# Antibody Fv variants against a phage related protein from Bartonella bovis

The target is a phage related protein from Bartonella bovis.

Target sequence: MSNVIPWIRFYLDDWASGTGGMTPEQRGIYIMLLICMYDKKSPVKEDFKTLARVCNCTEKKLATVVDYLIKNDKLVQTNEGLWNLRVEEELKEAAFIQEQEENYGN

Starting Fv, numbered sequentially along each chain: VH: EVQLVESGGGLVQPGGSLRLSCATSGYTISTAYMHWMRQAPGKGLEWVAGIRVDPGRISYADSVKGRFTISVDKSKNTLYLQMNSLRAEDTAVYYCARRVIPSYGKNGNSFDVWGQGTLVTVSS VL: DIQMTQSPSSLSASVGDRVTITCRASQDINNYLNWYQQKPGKAPKLLIYYADKLESGVPSRFSGSGSGTDYTLTISSLQPEDFATYYCQQSLSSPLTFGAGTKVEIK

Computed backbone of the complex, before any changes:
């Protein structure tokens, strides 16, 4: 485990609007998958045994919700696993901010 | 409804300057990726410049670096392109466009709204 | 810089034909590929984003496919309103780049 306590900016309207048609279970699985992507900083392999444990659900339920998320453009599939472009955007902005802080002279 | 309206195009001599405006409505420009594209008569599309207002990030095509400045006036919800040291090859229709910011609801990252364009002619 | 090579540069087709346009990137662009339609005197209109996702309001006869460096726009049954110029565009990194365009003309 990293010694750094990770956190992210959370855009309230983005989340509420983007997930407005989803059940609480779908939302809960979705946010946990997003957390995995943020923690890894890269796509998450489709290892449903491991991911189901992380999401506290059955593998069957996870597979159903992941299929829903892909079909409804909440997740994308890559050669390296499940991904999300909002996560990617936020990671890029965090890296940009860190680079600016390193360049301010001291 | 999101609308983008460009203005400020015209005829200018080489070495001259123009300032293009892109008035936006139905959308808050301060949290957007806004871009300028151009299209020379009878030619394809070329990306010119982009700005993300918060956090501030600006990028330019090499062909315009040092000559063009992209900016936003948040209070007027307006995008600008200041074009200096104009050359004949800058002759084009200039479009402003909104770049979709990816969201937790949709993974798009494309130019989903375009203005109708404003013509810039650089000729002696 | 990522170069986008689009082919063909033009094609002639009849109403009802299946039309295929290809776009090749000089490096892997991870499906960060958009397709636009432009009619004479008009601004471009977004058709497909992220390689294969249909923009809202775009007819289902338009579809996108591909991955890595090779991408395809398909019109399954060409309609009179589809005669236009089509552009691919990579959105992976700046400078953002477009293909040179494919003009689809009536045969």
């Amino acid at each position: 485990m990293s010694n750094v306590i990770p956190w992210i900016r959370f855009y309230l309207d983005d989340w509420a609007s983007g997930t407005g048609g989803m059940t609480p279970e779908q939302r809960g699985i979705y946010i946990m998958l997003l957390i995995c992507m943020y923690d890894k900083k890269s796509p998450v392999k489709e290892d449903f045994k491991t991911l189901a444990r992380v999401c506290n659900c059955t593998e069957k339920k996870l597979a159903t919700v992941v299929d829903y998320l892909i079909k409804n453009d909440k997740l994308v599939q890559t050669n390296e696993g499940l991904w999300n472009l909002r996560v990617e955007e936020e990671l890029k902005e965090a890296a940009f901010i860190q680079e600016q802080e390193e360049n301010y002279g001291n | 409804e999101v609308q983008l309206v460009e203005s400020g195009g015209g005829l200018v001599q080489p070495g001259g300057s123009l300032r293009l405006s892109c008035a936006t409505s139905g959308y808050t420009i301060s949290t957007a990726y806004m871009h300028w594209m151009r299209q020379a008569p009878g030619k394809g599309l070329e990306w010119v410049a982009g700005i993300r207002v918060d956090p501030g990030r600006i990028s330019y095509a090499d062909s315009v670096k040092g000559r063009f400045t992209i900016s936003v006036d948040k209070s007027k919800n307006t995008l600008y392109l200041q074009m200096n040291s104009l050359r004949a090859e800058d002759t084009a229709v200039y479009y402003c466009a909104r770049r979709v910011i990816p969201s937790y609801g949709k993974n798009g990252n494309s130019f989903d709204v375009w203005g109708q364009g404003t013509l810039v002619t650089v000729s002696s | 810089d990522i170069q986008m090579t689009q082919s063909p540069s033009s094609l002639s087709a009849s109403v009802g034909d299946r039309v295929t346009i290809t776009c090749r990137a000089s490096q892997d662009i991870n499906n960060y590929l958009n397709w636009y339609q432009q009619k004479p005197g008009k601004a471009p209109k977004l058709l497909i984003y992220y390689a294969d996702k249909l923009e809202s309001g775009v007819p289902s006869r338009f579809s996108g496919s591909g991955s890595g460096t090779d991408y395809t726009l398909t019109i399954s049954s060409l309609q009179p309103e589809d005669f236009a110029t089509y552009y691919c565009q990579q959105s992976l990194s700046s400078p953002l780049t477009f293909g040179a365009g494919t003009k689809v003309e009536i045969k």

All structures and binding outcomes here are computational predictions, and none has been measured.

## Light-chain Y32F

Predicted binding by the light-chain Y32F mutant trails that of the starting design, which remains the current lead. In CDR-L1, Y32 rests against target L85 and E88 and hydrogen-bonds to E88. Phenylalanine keeps only the L85 contact, suggesting that the polar tip matters. Elsewhere, heavy-chain Y33 loses its hydrogen bond to target E89, and light-chain K53 its salt bridge to target D73.

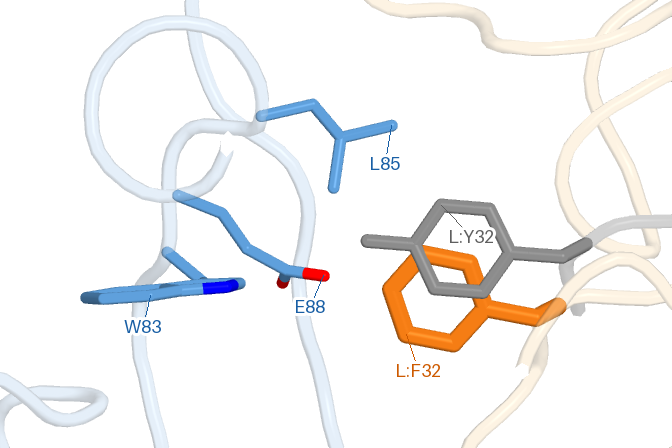
Light-chain Y32F near target W83, L85 and E88, with the old side chain gray, the new one orange and target residues blue. These views use one predicted model apiece and draw its polar contacts as dashes; the description keeps to bonds found in a majority of the models.

## Light-chain K53R

In the light-chain K53R mutant, predicted recognition of the target is about equal to that of the current lead. Both basic residues at this CDR-L2 position form a salt bridge with target D73. Arginine adds a hydrogen bond to the target I70 backbone without evident benefit, and the change is not kept.

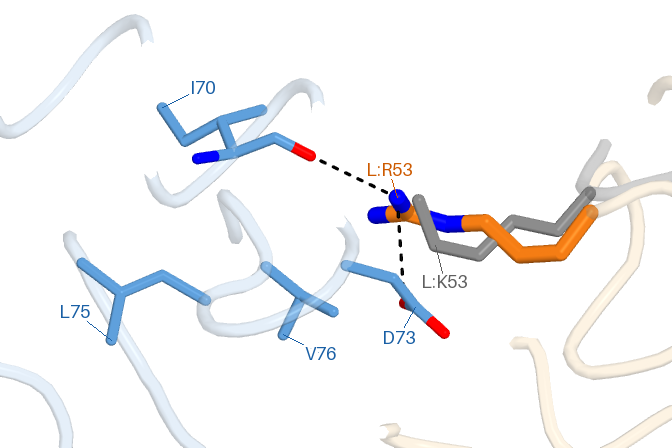
Light-chain K53R near target I70, D73, L75 and V76.

## Heavy-chain P55V and N107Q, light-chain K53R

Combining heavy-chain P55V and N107Q with light-chain K53R strengthens predicted binding, and this mutant becomes the current lead. In CDR-H2, V55 rests against target E93, which proline only grazed. In CDR-H3, the longer Q107 keeps hydrogen bonds to target D73 and L85 and extends its packing to D73, K74 and N84. Light-chain R53 retains the D73 salt bridge and bonds to the target L75 backbone. K53R alone was neutral, but the credit cannot be assigned to any single change.

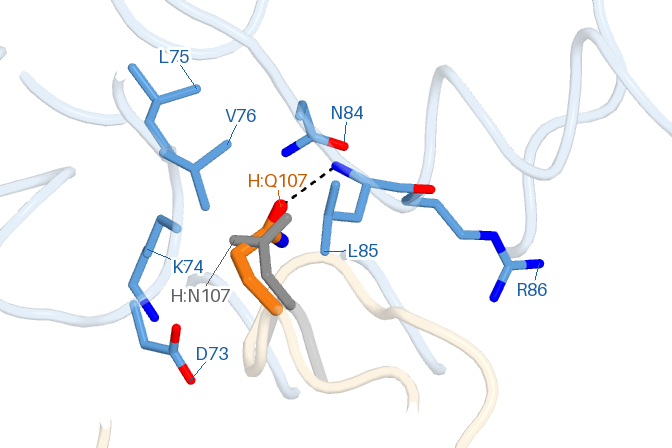
Heavy-chain N107Q near target D73 to V76 and N84 to R86.

## Heavy-chain Y33F and Y104F, light-chain Y50E

Versus the current lead, the mutant with heavy-chain Y33F and Y104F and light-chain Y50E is predicted to bind far worse. No reliable complex emerges, so the new contacts are unknown. In the lead, Y33 (CDR-H1) only skims target E89, whereas Y104 (CDR-H3) nestles among target D14, W15, Y30, L34 and R86 and hydrogen-bonds to Y38. Y50 (CDR-L2) covers target V76 and L85. Removing the Y104 hydroxyl or placing a charge by that hydrophobic patch could each contribute.

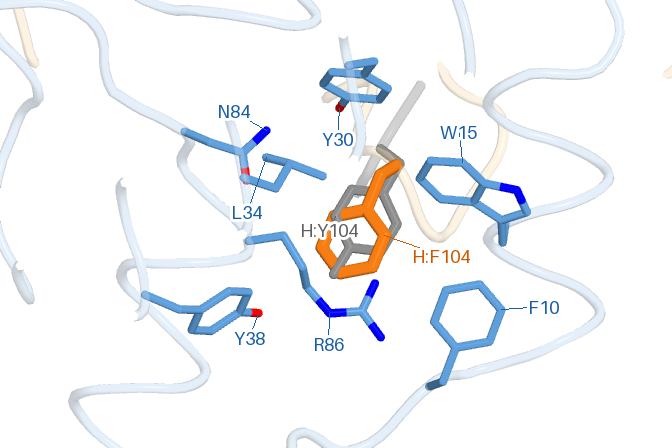
Heavy-chain Y104F among target residues including W15, Y30, L34 and Y38.

## Heavy-chain K106N and Q107L, light-chain Y50F

Predicted binding by the mutant with heavy-chain K106N and Q107L and light-chain Y50F falls far below that of the current lead. CDR-H3 position 106 stays marginal to the interface. L107 still contacts target D73, V76 and L85 but makes none of glutamine's hydrogen bonds. F50 loses target V76, and light-chain Y49 no longer bonds to D73. The depleted polar network is a plausible cause, though the changes are not separated.

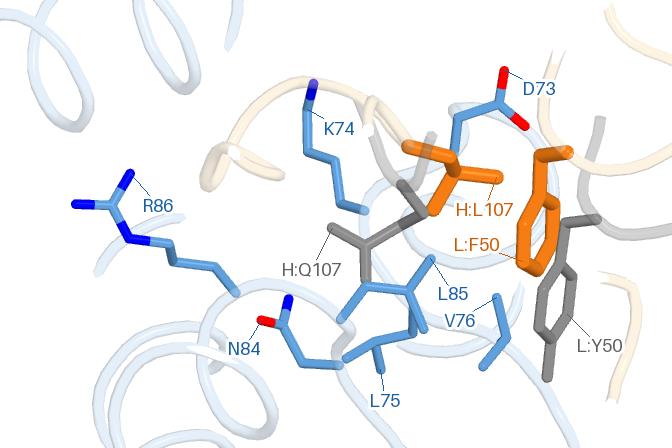
Heavy-chain Q107L and light-chain Y50F near target D73, V76 and L85.

## Light-chain R53M

In the light-chain R53M mutant, predicted recognition is poorer than in the current lead. Uncharged methionine gives up the salt bridge to target D73 and the hydrogen bond to the L75 backbone. Since lysine and arginine performed alike, positive charge is probably what this position supplies.

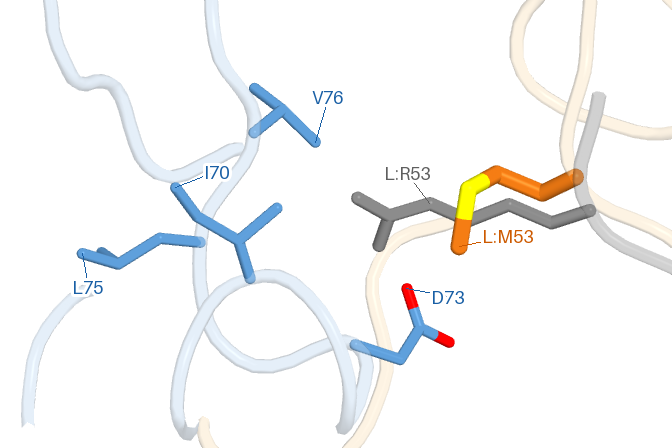
Light-chain R53M near target I70, D73, L75 and V76.

## Heavy-chain Y104I

The predicted consequence of heavy-chain Y104I is weaker binding than in the current lead. Isoleucine contacts target D14, W15, G18 and Y30, but loses L34, R86 and the hydrogen bonds to Y30 and Y38. The short, branched side chain appears to fill the pocket incompletely.

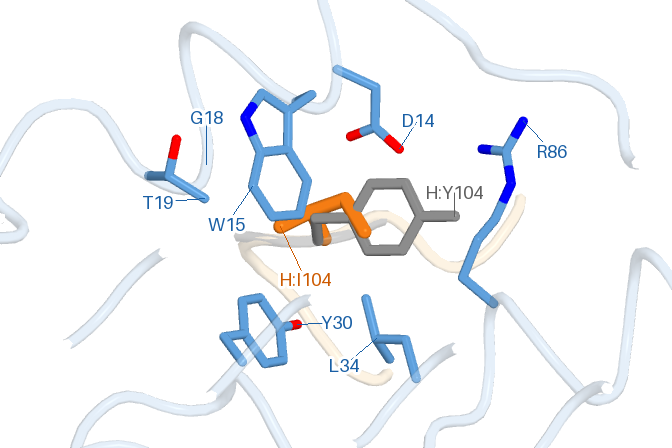
Heavy-chain Y104I near target D14, W15, G18, Y30, L34 and R86.

## Heavy-chain R52H

Versus the current lead, heavy-chain R52H is predicted to bind about equally well and is not kept. In CDR-H2, R52 forms salt bridges with target E89, E90 and E93, whereas histidine hardly reaches the surface. Arginine also lies near target R9 and R86, so repulsion may offset its attractions.

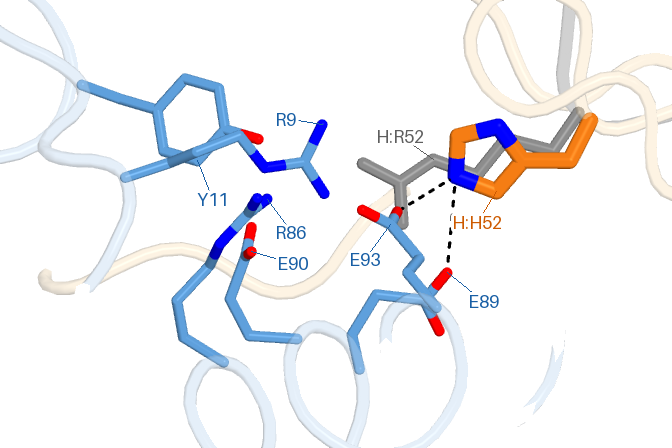
Heavy-chain R52H near target R9, R86, E89, E90 and E93.

## Heavy-chain Y104R

Predicted binding by the heavy-chain Y104R mutant lags far behind that of the current lead. No dependable binding arrangement is found. The tyrosine's pocket is lined by target W15, Y30, L34 and R86, and probably accommodates a positive charge poorly.

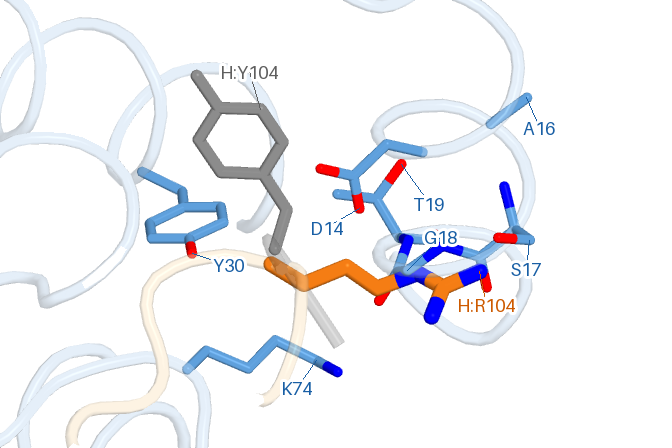
Heavy-chain Y104R laid onto the earlier design's pose, near target D14, G18, Y30 and K74.

## Heavy-chain R52K and Y104M, light-chain R53I

With heavy-chain R52K and Y104M and light-chain R53I, predicted recognition is far poorer than in the current lead. K52 retains a salt bridge only to target E93. M104 preserves the pocket packing but not the hydrogen bonds to target Y30 and Y38, and I53 loses the salt bridge to target D73. That last loss echoes R53M, although all the changes may contribute.

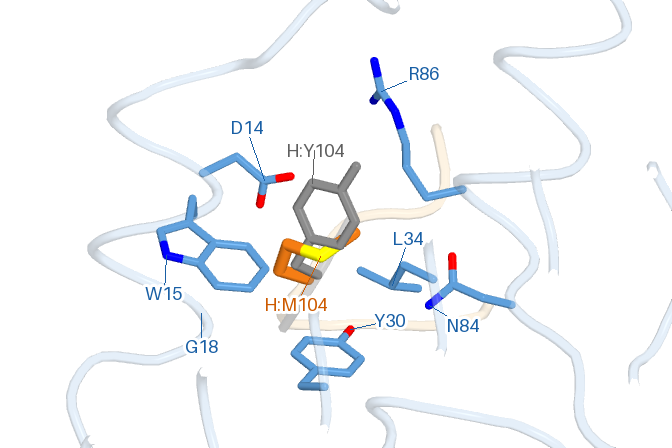
Heavy-chain Y104M near target D14, W15, Y30, L34 and R86.

## Light-chain Y50Q

Light-chain Y50Q results in stronger predicted binding, and this mutant becomes the current lead. Glutamine keeps the contact with target L85 but gives up V76. Light-chain Y32 gains packing against target E88 and light-chain R53 bonds to the target I70 backbone, while heavy-chain Y104 loses its bond to target Y38. A slimmer, neutral side chain may let its neighbors settle, but the contacts do not clearly explain the gain.

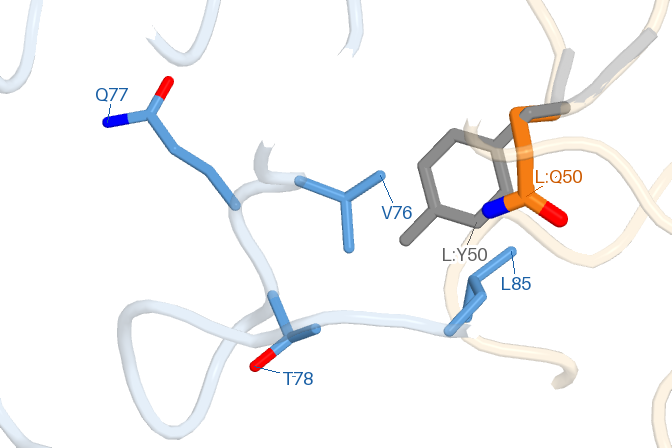
Light-chain Y50Q near target V76, Q77, T78 and L85.

## Heavy-chain P102I, light-chain N30E and Y32S

Versus the current lead, the mutant with heavy-chain P102I and light-chain N30E and Y32S is predicted to bind far worse. P102 (CDR-H3) had engaged target L85 and R86, N30 (CDR-L1) target T78 to E80, and Y32 target W83, L85 and E88. None of the replacements holds a consistent contact, and CDR-H2 gains contacts with target R9 and Y11, suggesting a displaced Fv. The individual effects are unresolved.

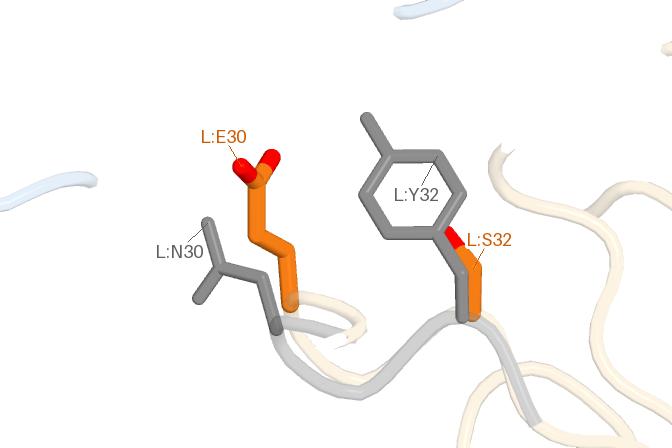
Light-chain Y32S and N30E, with the old binder laid onto the new pose and no target residue close enough to draw.

## Light-chain Y49I

Predicted binding by the light-chain Y49I mutant trails that of the current lead. This framework tyrosine lies against target D73 and hydrogen-bonds to it. Isoleucine, shorter and nonpolar, makes no persistent contact. New heavy-chain interactions, including a salt bridge from R99 to target E89, apparently do not compensate.

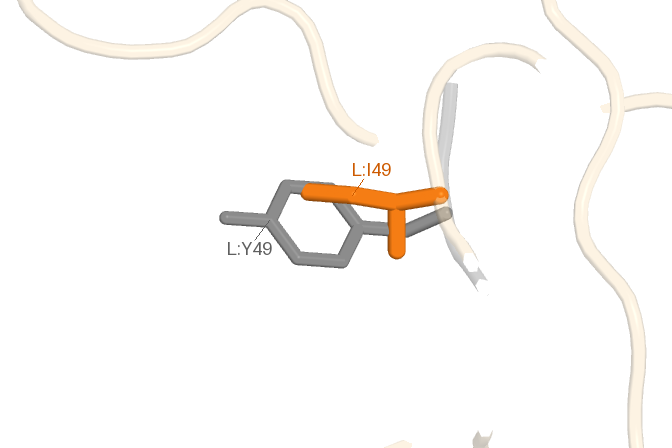
Light-chain Y49I, with the old binder laid onto the new pose and no target residue close enough to draw.

## Heavy-chain V55I

In the heavy-chain V55I mutant, predicted recognition roughly matches that of the current lead, which is retained. The larger isoleucine reaches target F96 as well as E93, but heavy-chain R52 and R57 lose packing against E93. These shifts may cancel.

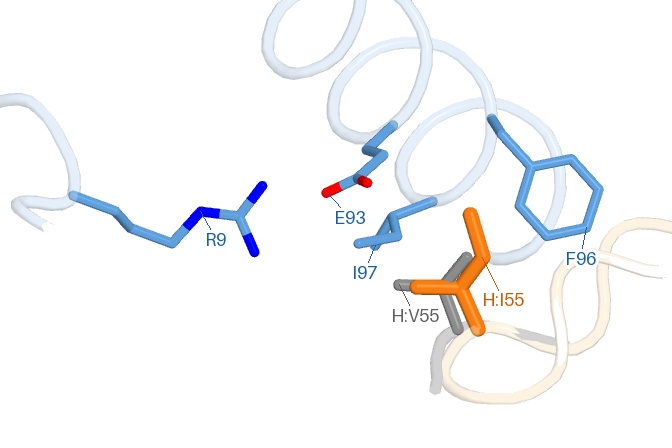
Heavy-chain V55I near target R9, E93, F96 and I97.

## Heavy-chain K106G

The predicted consequence of heavy-chain K106G is strengthened binding, and this mutant becomes the current lead. Neither residue does more than brush target D73, so the effect is probably indirect, with glycine letting CDR-H3 adjust. Heavy-chain Y104 regains its bond to target Y38, light-chain N30 meets target V76, and light-chain Y32 bonds to the D73 backbone. Heavy-chain Q107 loses contacts with D73.

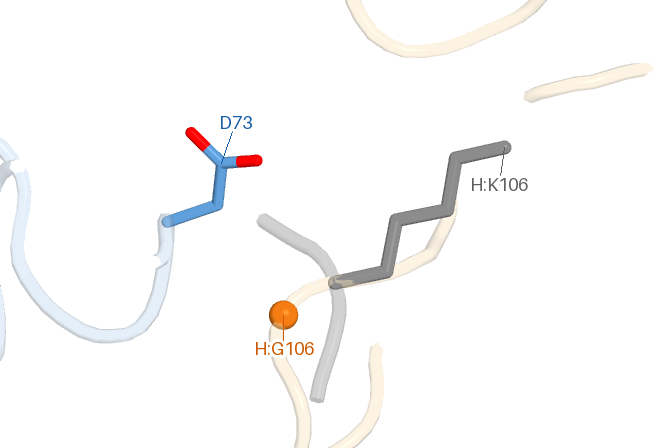
Heavy-chain K106G beside target D73.

## Light-chain Y32K

Versus the current lead, light-chain Y32K is predicted to bind about equally well and is not kept. Lysine preserves the hydrogen bond to the target D73 backbone and the L85 contact, losing V76. Together with Y32F, this suggests that a long side chain with a hydrogen-bond donor matters more than a ring.

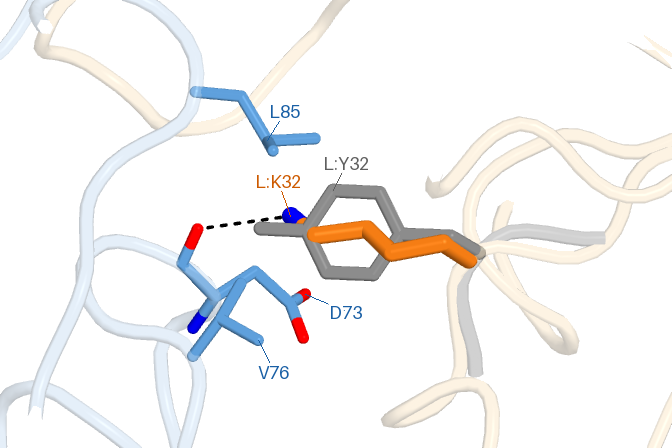
Light-chain Y32K near target D73, V76 and L85.

## Heavy-chain G56W

Predicted binding by the heavy-chain G56W mutant falls far short of that of the current lead. Like glycine, tryptophan at this CDR-H2 position scarcely contacts target F96, and neighboring V55 loses its packing there. The contacts alone do not explain so large a drop, but the loop may need glycine's flexibility.

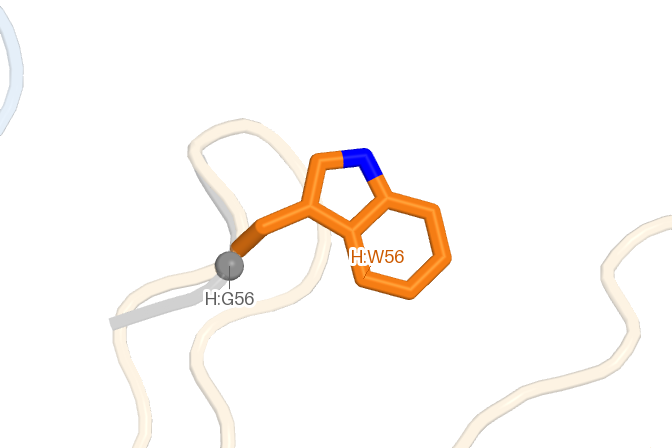
Heavy-chain G56W, with no target residue close enough to draw.

## The resulting design and what the predictions favor

The best design carries heavy-chain P55V, K106G and N107Q and light-chain Y50Q and K53R. It is predicted to bind far better than the starting Fv, with a confidently modelled interface.

Final sequence: VH: EVQLVESGGGLVQPGGSLRLSCATSGYTISTAYMHWMRQAPGKGLEWVAGIRVDVGRISYADSVKGRFTISVDKSKNTLYLQMNSLRAEDTAVYYCARRVIPSYGGQGNSFDVWGQGTLVTVSS VL: DIQMTQSPSSLSASVGDRVTITCRASQDINNYLNWYQQKPGKAPKLLIYQADRLESGVPSRFSGSGSGTDYTLTISSLQPEDFATYYCQQSLSSPLTFGAGTKVEIK

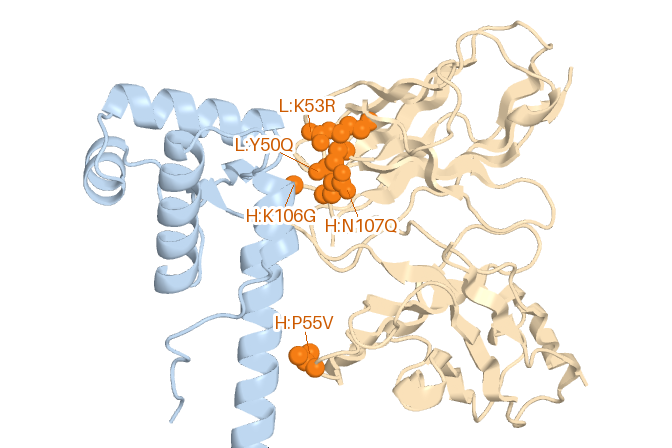
The whole final complex, with the target pale blue, the binder pale orange and side chains that differ from the start as orange spheres.

The predictions favor tyrosine at heavy-chain 104, filling the pocket around target D14, W15, L34 and R86 and reaching Y38. Target D73 is best met by a basic residue at light-chain 53, with tyrosine retained at light-chain 49. Around target V76 and L85, they favor tyrosine or lysine at light-chain 32 and glutamine at light-chain 50. In CDR-H3, glycine is preferred to lysine at 106, while P102 and a polar amide at 107 are supported only by combined changes.

Along the target helix from E89 to I97, valine or isoleucine suits heavy-chain 55. Heavy-chain R52 and R57 pair with the glutamates, although histidine serves as well at 52. The predictions argue against isoleucine or arginine at heavy-chain 104, bulk at heavy-chain 56, and nonpolar replacements for light-chain 32, 49 and 53.